# Designing a minibinder for a bacterial ankyrin repeat domain-containing protein

Target sequence: MDRKTFIRNGLLGSAVFLTPNMVSAADNEPYSRDIVKEFVAAGHNNLDRVKEMLANDPNLIHCRHDWGSGDFEEAIEGAGHVGNKEIANYLIESGSRLNIFALTMLGKAELVKPVLEIYPNAIHSIGPHGFTLLHYAKVGGEEAAQLYEYLQSKGLKETKVNIK

Starting binder: SSDASSNARFLETLLRMYEDDGDPGSRRWIIDLIEIFIRNARRKGDGNSERVEALEEVKRRILS

This is the structural model for those sequences.
Amino acid sequence: MDRKTFIRNGLLGSAVFLTPNMVSAADNEPYSRDIVKEFVAAGHNNLDRVKEMLANDPNLIHCRHDWGSGDFEEAIEGAGHVGNKEIANYLIESGSRLNIFALTMLGKAELVKPVLEIYPNAIHSIGPHGFTLLHYAKVGGEEAAQLYEYLQSKGLKETKVNIK
Amino acid sequence: SSDASSNARFLETLLRMYEDDGDPGSRRWIIDLIEIFIRNARRKGDGNSERVEALEEVKRRILS
């Protein structure tokens, strides 16, 4: 079931598909790299731009930008590595897929620890630009201090690794 | 947050990330990010002149 079908089943209305906002001929085209890059950039520290762009193109919330050579970033990961809790929470509340790096910055130990206990190798996951889970916990401050100590206790010492 | 201290903290964060990474190729994303923020602040224009000047100053330091 796609997103439009999910919403339509709740509204009972084919009339929703006749609104002027449904007439865009580009609905099925891939997003340009430029619009995705702009949204992911806004996710770092421009909440007003995030809100503006999602109002026009709500599916941007699912997008990832390639900064080069497979350095992919989602807007919520950008908010995460700069420690922007306001934008990270806004993106979660707006339907962004949950992301272990952002959850680590937000200090969600009850969600992150079980994942790492079930899949221990996930502690070596590399976020955008080479930022590790330890970096995300570090920029999360006091709220993420428990996760910072946990990650260190599991042997994670690097906050950033070279991915190029 | 849109307050002055949050914006200053963000700019300081960008500078630190740029200075900590010695490879210009691996730092290009930071420059691109700053340029996007400058363009967006200029398009909002009238209320953001201090923000644009702060971002331009960070860009000048990075490119010098």

All structures and effects of substitutions described here are computed predictions, not measurements.

## Step 1

Problem: After T13F+L33H in the binder, does predicted binding go down?

Solution: Yes, sharply, so the starting design stays. T13 has no steady contact, while L33 rests against target A41 and H44. The variant cannot be placed reliably on the target, leaving the cause unclear.

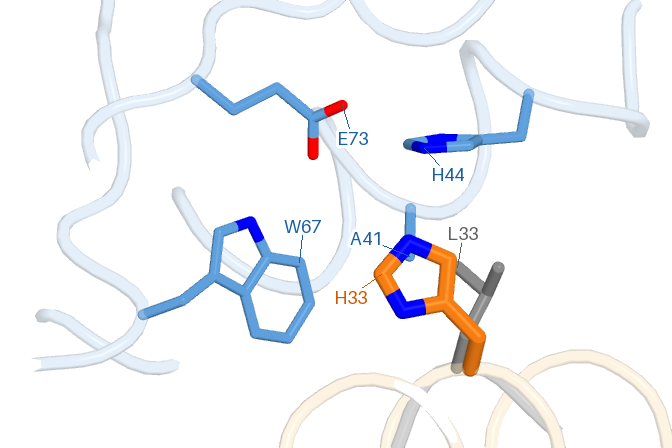
L33H near target A41, H44, W67 and E73, with the old side chain gray, the new one orange and target residues blue. Here and below, any dashes link polar atoms that lie close in one sampled model; only those that persist from model to model count as bonds in the text.

## Step 2

Problem: Is D3Q+R51F predicted to bind more strongly than the starting design?

Solution: Yes, and both substitutions are kept. Previously without steady contacts, both positions now graze target N45. Binder R9 gains a hydrogen bond to the target G83 backbone, while W29 leaves target H81. The benefit may be indirect.

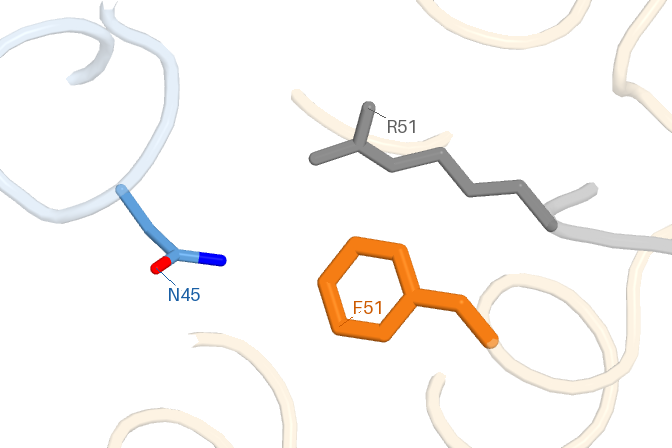
R51F near target N45.

## Step 3

Problem: Would T13F+W29I make modelled binding worse or better?

Solution: Better, and both carry forward. T13 now touches target V82, but F13 reaches H81 and F131 too, plausibly suiting this aromatic patch. I29 retains tryptophan's contacts with target W67 and H129, although binder R9 loses its hydrogen bond. Neither substitution earns the credit alone.

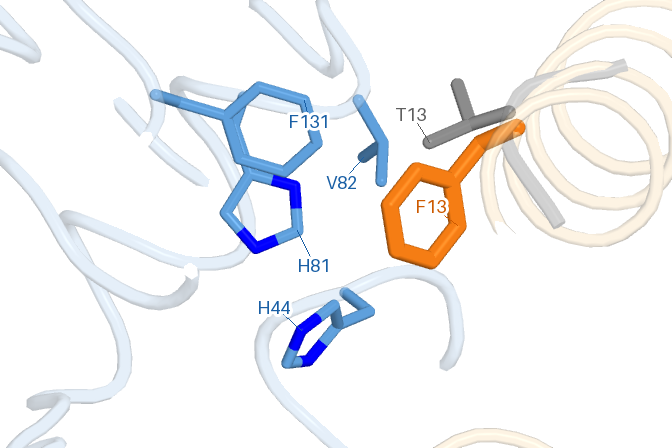
T13F beside target H44, H81, V82 and F131.

## Step 4

Problem: Is D23E+F37L expected to bind more tightly or more loosely than the best design so far?

Solution: Much more loosely, so it is dropped. Position 23 in the binder's loop trades target K164 for a faint touch on N162. L37 keeps target N45 but loses A41 and N46. New hydrogen bonds from binder Q3 and S6 apparently do not compensate.

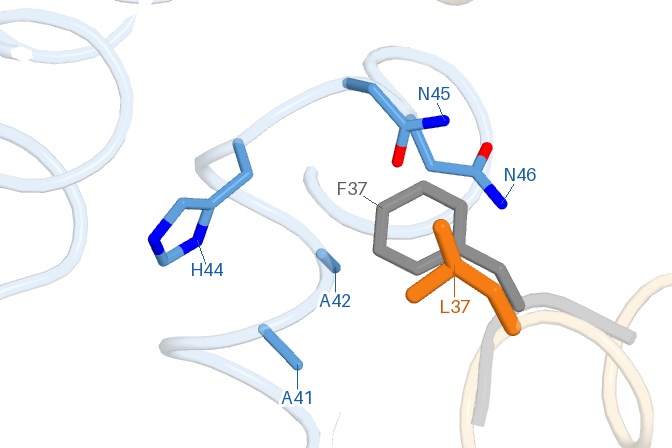
F37L beside target A41, H44, N45 and N46.

## Step 5

Problem: Does Q3N+F10L compromise predicted binding?

Solution: Yes, severely, and it is rejected. No reliable bound arrangement emerges. Q3 only grazes target N45, whereas F10 lies against H44 and N45, making the lost ring the likelier cause.

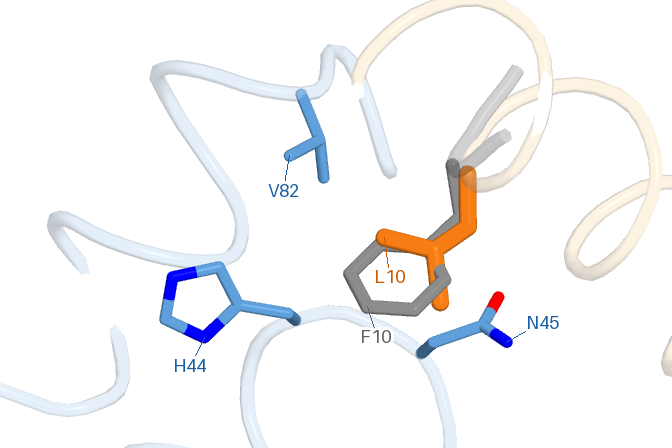
F10L near target H44, N45 and V82.

## Step 6

Problem: After D23S+I29V+R43E, does predicted binding go down?

Solution: No, it stays about level, and nothing is adopted. S23 gives up target K164, while the smaller V29 still reaches W67 and H129. E43 removes a positive charge near target R49 but finds no steady partner.

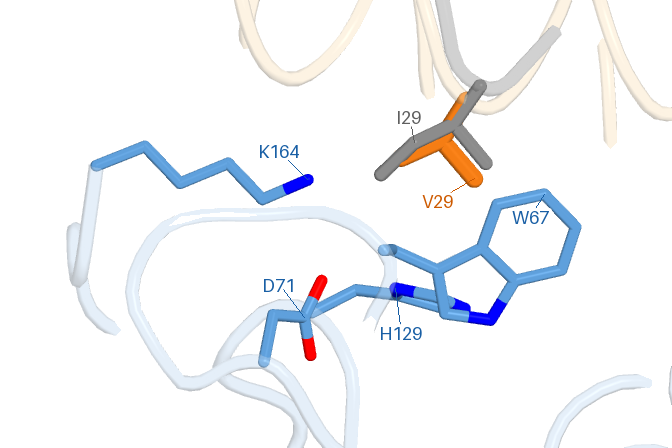
I29V near target W67 and H129.

## Step 7

Problem: Is R16Y+L33F predicted to bind more strongly?

Solution: No, it appears comparable and is not kept. Y16 removes a like charge near target K138, keeps a hydrogen bond to T159 and adds contact with F131 and K160. F33 matches leucine's contacts with target A41, H44 and W67. The salt bridge to target K160 passes from binder D21 to D20.

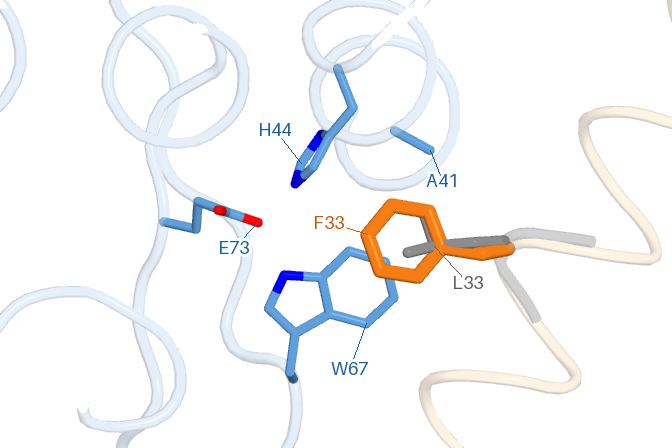
L33F beside target A41, H44 and W67.

## Step 8

Problem: Would G25H+F37N+R43E make modelled binding worse or better?

Solution: Better, and all three carry forward. Where glycine has no steady contact, H25 meets target W67 and G68 and hydrogen-bonds to D71. N37 trades packing against target A41, N45 and N46 for a hydrogen bond to N45, while E43 removes the like charge near R49.

Binder Q3 and S6 gain hydrogen bonds to target N45 and N84, respectively, as they do in step 4. Since R43E also appears in the level step 6, H25 and N37 seem the likelier contributors.

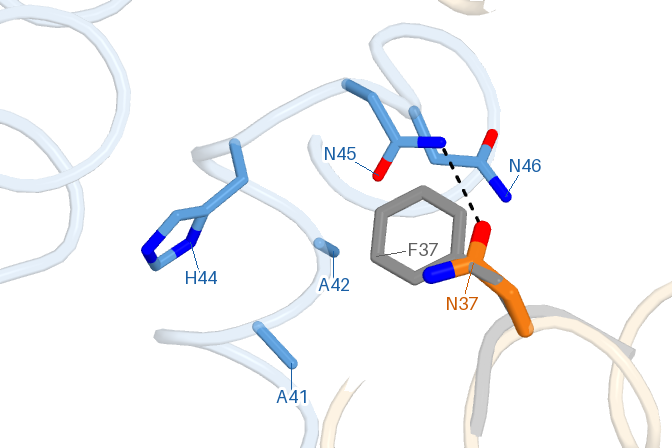
F37N beside target A41, H44, N45 and N46.

## Step 9

Problem: Is S26T+D32E+L33H expected to bind more tightly or more loosely?

Solution: About equally, so the best design so far stands. T26 loses serine's hydrogen bond to target K160, but E32 preserves the salt bridge to K37. H33 keeps leucine's contacts, so histidine can fit here despite step 1.

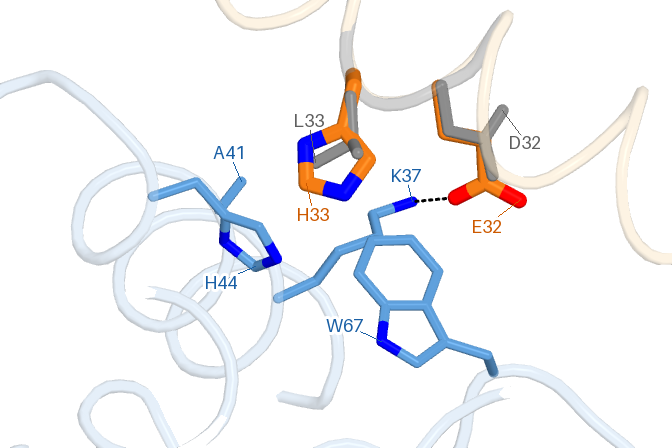
L33H+D32E beside target K37, A41, H44 and W67.

## Step 10

Problem: Does D21N+D32L+I36P compromise predicted binding?

Solution: Yes, and it is discarded. Neutral N21 and L32 forfeit the salt bridges to target K160 and K37. P36 keeps target A41 but loses K37 and E38, and proline may also distort the binder's second helix. Any of these could contribute.

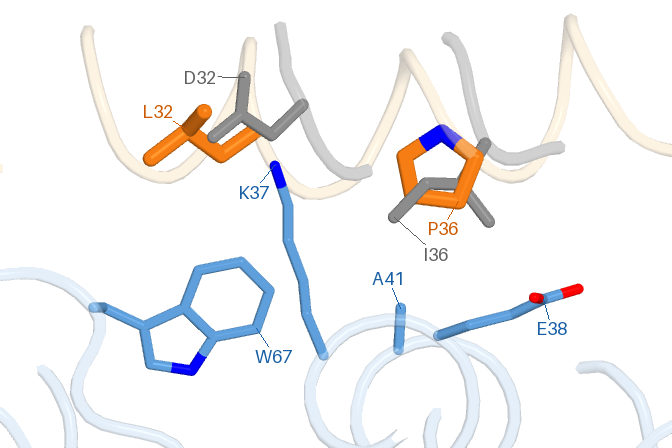
D32L+I36P near target K37, E38, A41 and W67.

## Step 11

Problem: After F10Q+H25V, does predicted binding go down?

Solution: Yes, steeply, so neither is kept. Q10 makes a backbone hydrogen bond with target N45 but loses H44. V25 touches target K164 instead of W67, G68 and D71, and its side chain cannot hydrogen-bond. Binder Q3 and S6 lose their hydrogen bonds too, suggesting a looser hold at both ends of the site.

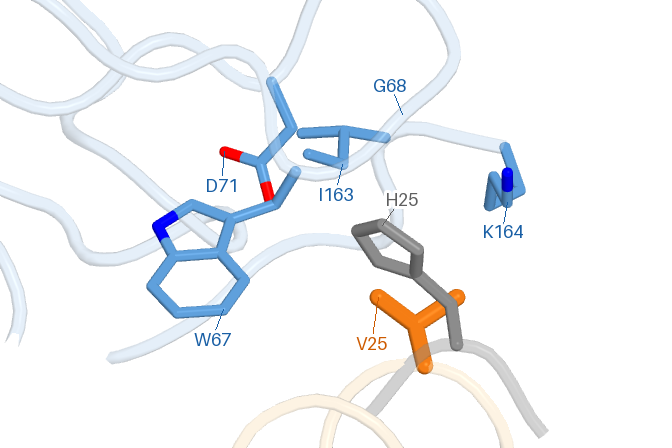
H25V near target W67, G68, D71 and K164.

## Step 12

Problem: Is R9H+F10K predicted to bind more strongly?

Solution: No, far more weakly, and it is rejected. H9 loses arginine's contact with target V82 and its hydrogen bond to the G83 backbone. K10 leaves target H44 and only brushes N45, and the binder shifts position. This again suggests that F10 helps seat the first helix.

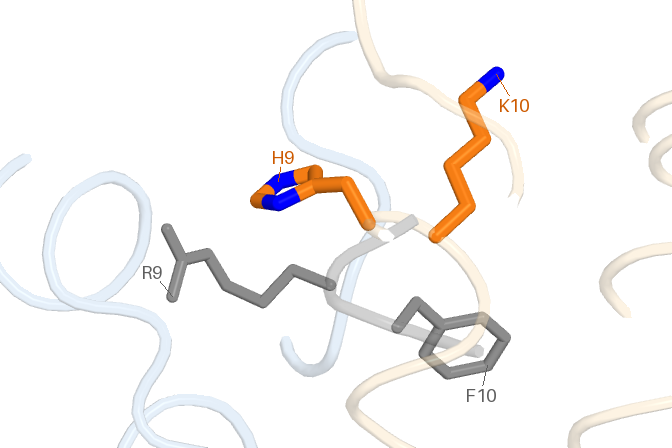
R9H+F10K, with the old binder laid onto the new pose and no target residue close enough to draw.

## Step 13

Problem: Would R16A+L33E+I36L make modelled binding worse or better?

Solution: Much worse, so it is dropped. Position 16 has no steady contact before or after, and L36 loses target A41. E33 hydrogen-bonds to target H44 but brings a negative charge close to E73, probably a poor exchange for leucine's hydrophobic packing.

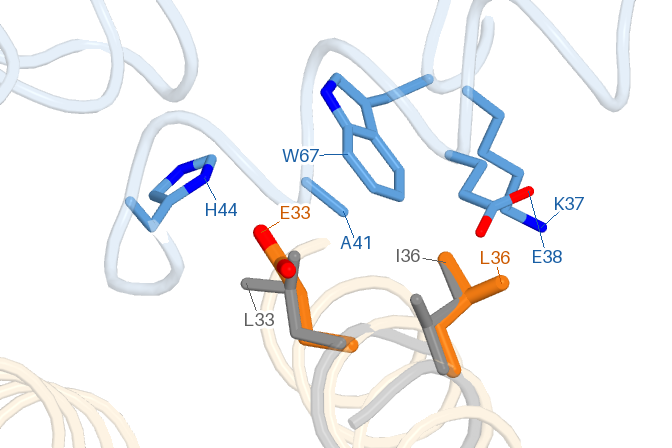
L33E+I36L beside target K37, E38, A41, H44 and W67.

## Step 14

Problem: Is I29V+V52G expected to bind more tightly or more loosely?

Solution: More loosely, and it is not kept. V29 retains target W67 and H129, and position 52 has no steady contact either way. The contacts do not explain the loss, though glycine may destabilize the binder's third helix.

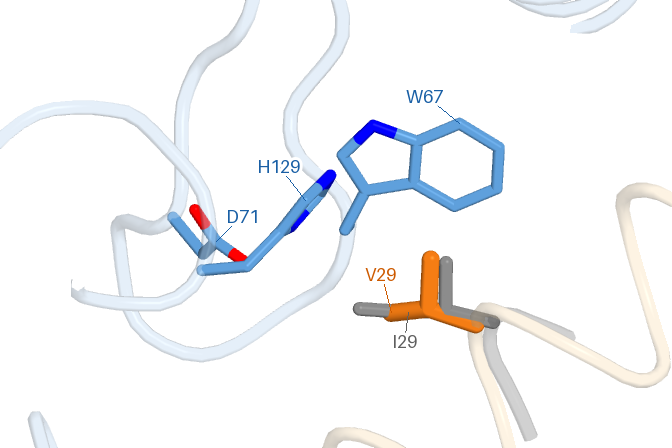
I29V near target W67, D71 and H129.

## Step 15

Problem: Does M17F+D21E+L33F compromise predicted binding?

Solution: Yes, so it is set aside. F17 keeps target H129 and adds K160, E21 preserves the salt bridge to K160, and F33 retains leucine's partners. Binder S26 loses its hydrogen bond to target K160, but so does step 9 without a decline, so the cause is uncertain.

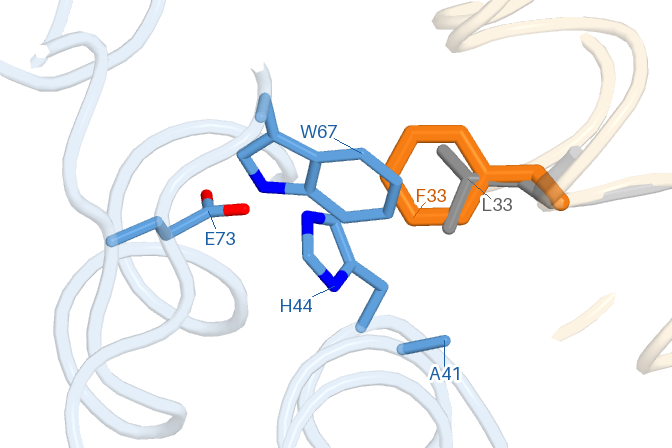
L33F beside target A41, H44, W67 and E73.

## Step 16

Problem: After N7M+R16H+R28Y, does predicted binding go down?

Solution: Yes, greatly, and it is discarded. H16 gains contact with target F131, while Y28, like arginine, only skims the target. M7 loses asparagine's hydrogen bond to target N45, and binder Q3 loses its own. Although binder S6 gains one there, disturbing this polar network is a plausible cause.

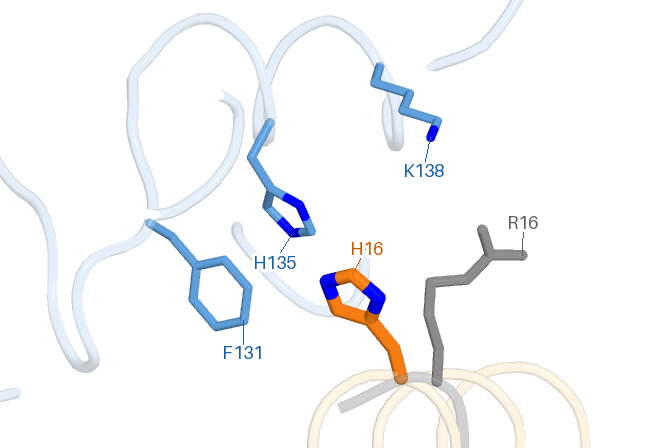
R16H near target F131, H135 and K138.

## Step 17

Problem: Is I29V+L33H+N40L predicted to bind more strongly?

Solution: No, it appears comparable and is not adopted. V29 and H33 keep their predecessors' contacts. L40 settles against target R49, which asparagine only grazes, while binder S26 loses its hydrogen bond to target K160.

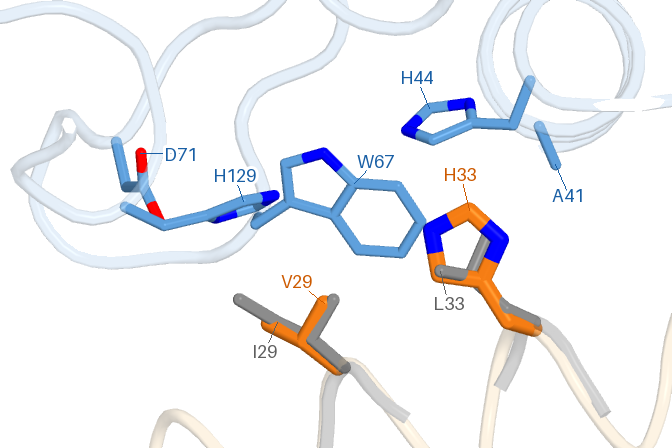
L33H+I29V beside target A41, H44, W67 and H129.

## What the target wants

The best design overall comes from step 8. It carries D3Q+T13F+G25H+W29I+F37N+R43E+R51F and is predicted to bind far better than the start.

Final binder: SSQASSNARFLEFLLRMYEDDGDPHSRRIIIDLIEINIRNAREKGDGNSEFVEALEEVKRRILS

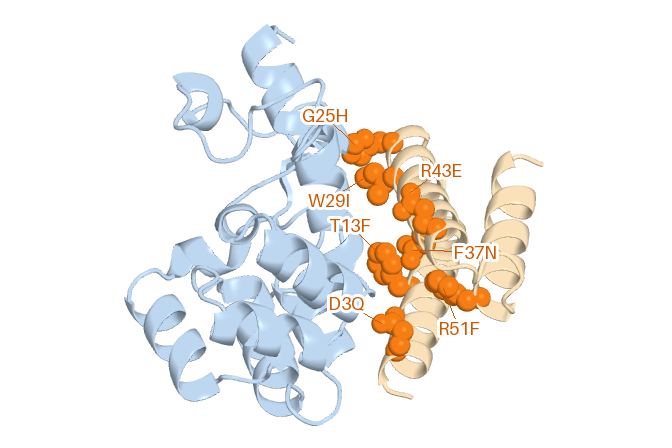
The final complex, with the target pale blue, the binder pale orange and side chains that differ from the start as orange spheres.

Every step combines substitutions, so single-position preferences are inferences. On the binder's first helix, the predictions favor aromatic F10 against target H44 and N45, and F13 against H81, V82 and F131. They favor hydrogen-bonding side chains around target N45, supplied by binder Q3, S6, N7 and N37, with binder R9 reaching the target G83 backbone.

On the second helix, they favor H25 bonded to target D71, a branched hydrophobic residue at 29 against target W67 and H129, and I36 against target A41. Position 33 can accommodate leucine, phenylalanine or histidine in some combinations. Acidic residues at binder positions 21 and 32 complement target K160 and K37.

The predictions disfavor designs that replace F10, remove the hydrogen bonds from positions 7 or 25, put an acid at 33, neutralize both salt bridges, or introduce proline at 36 or glycine at 52.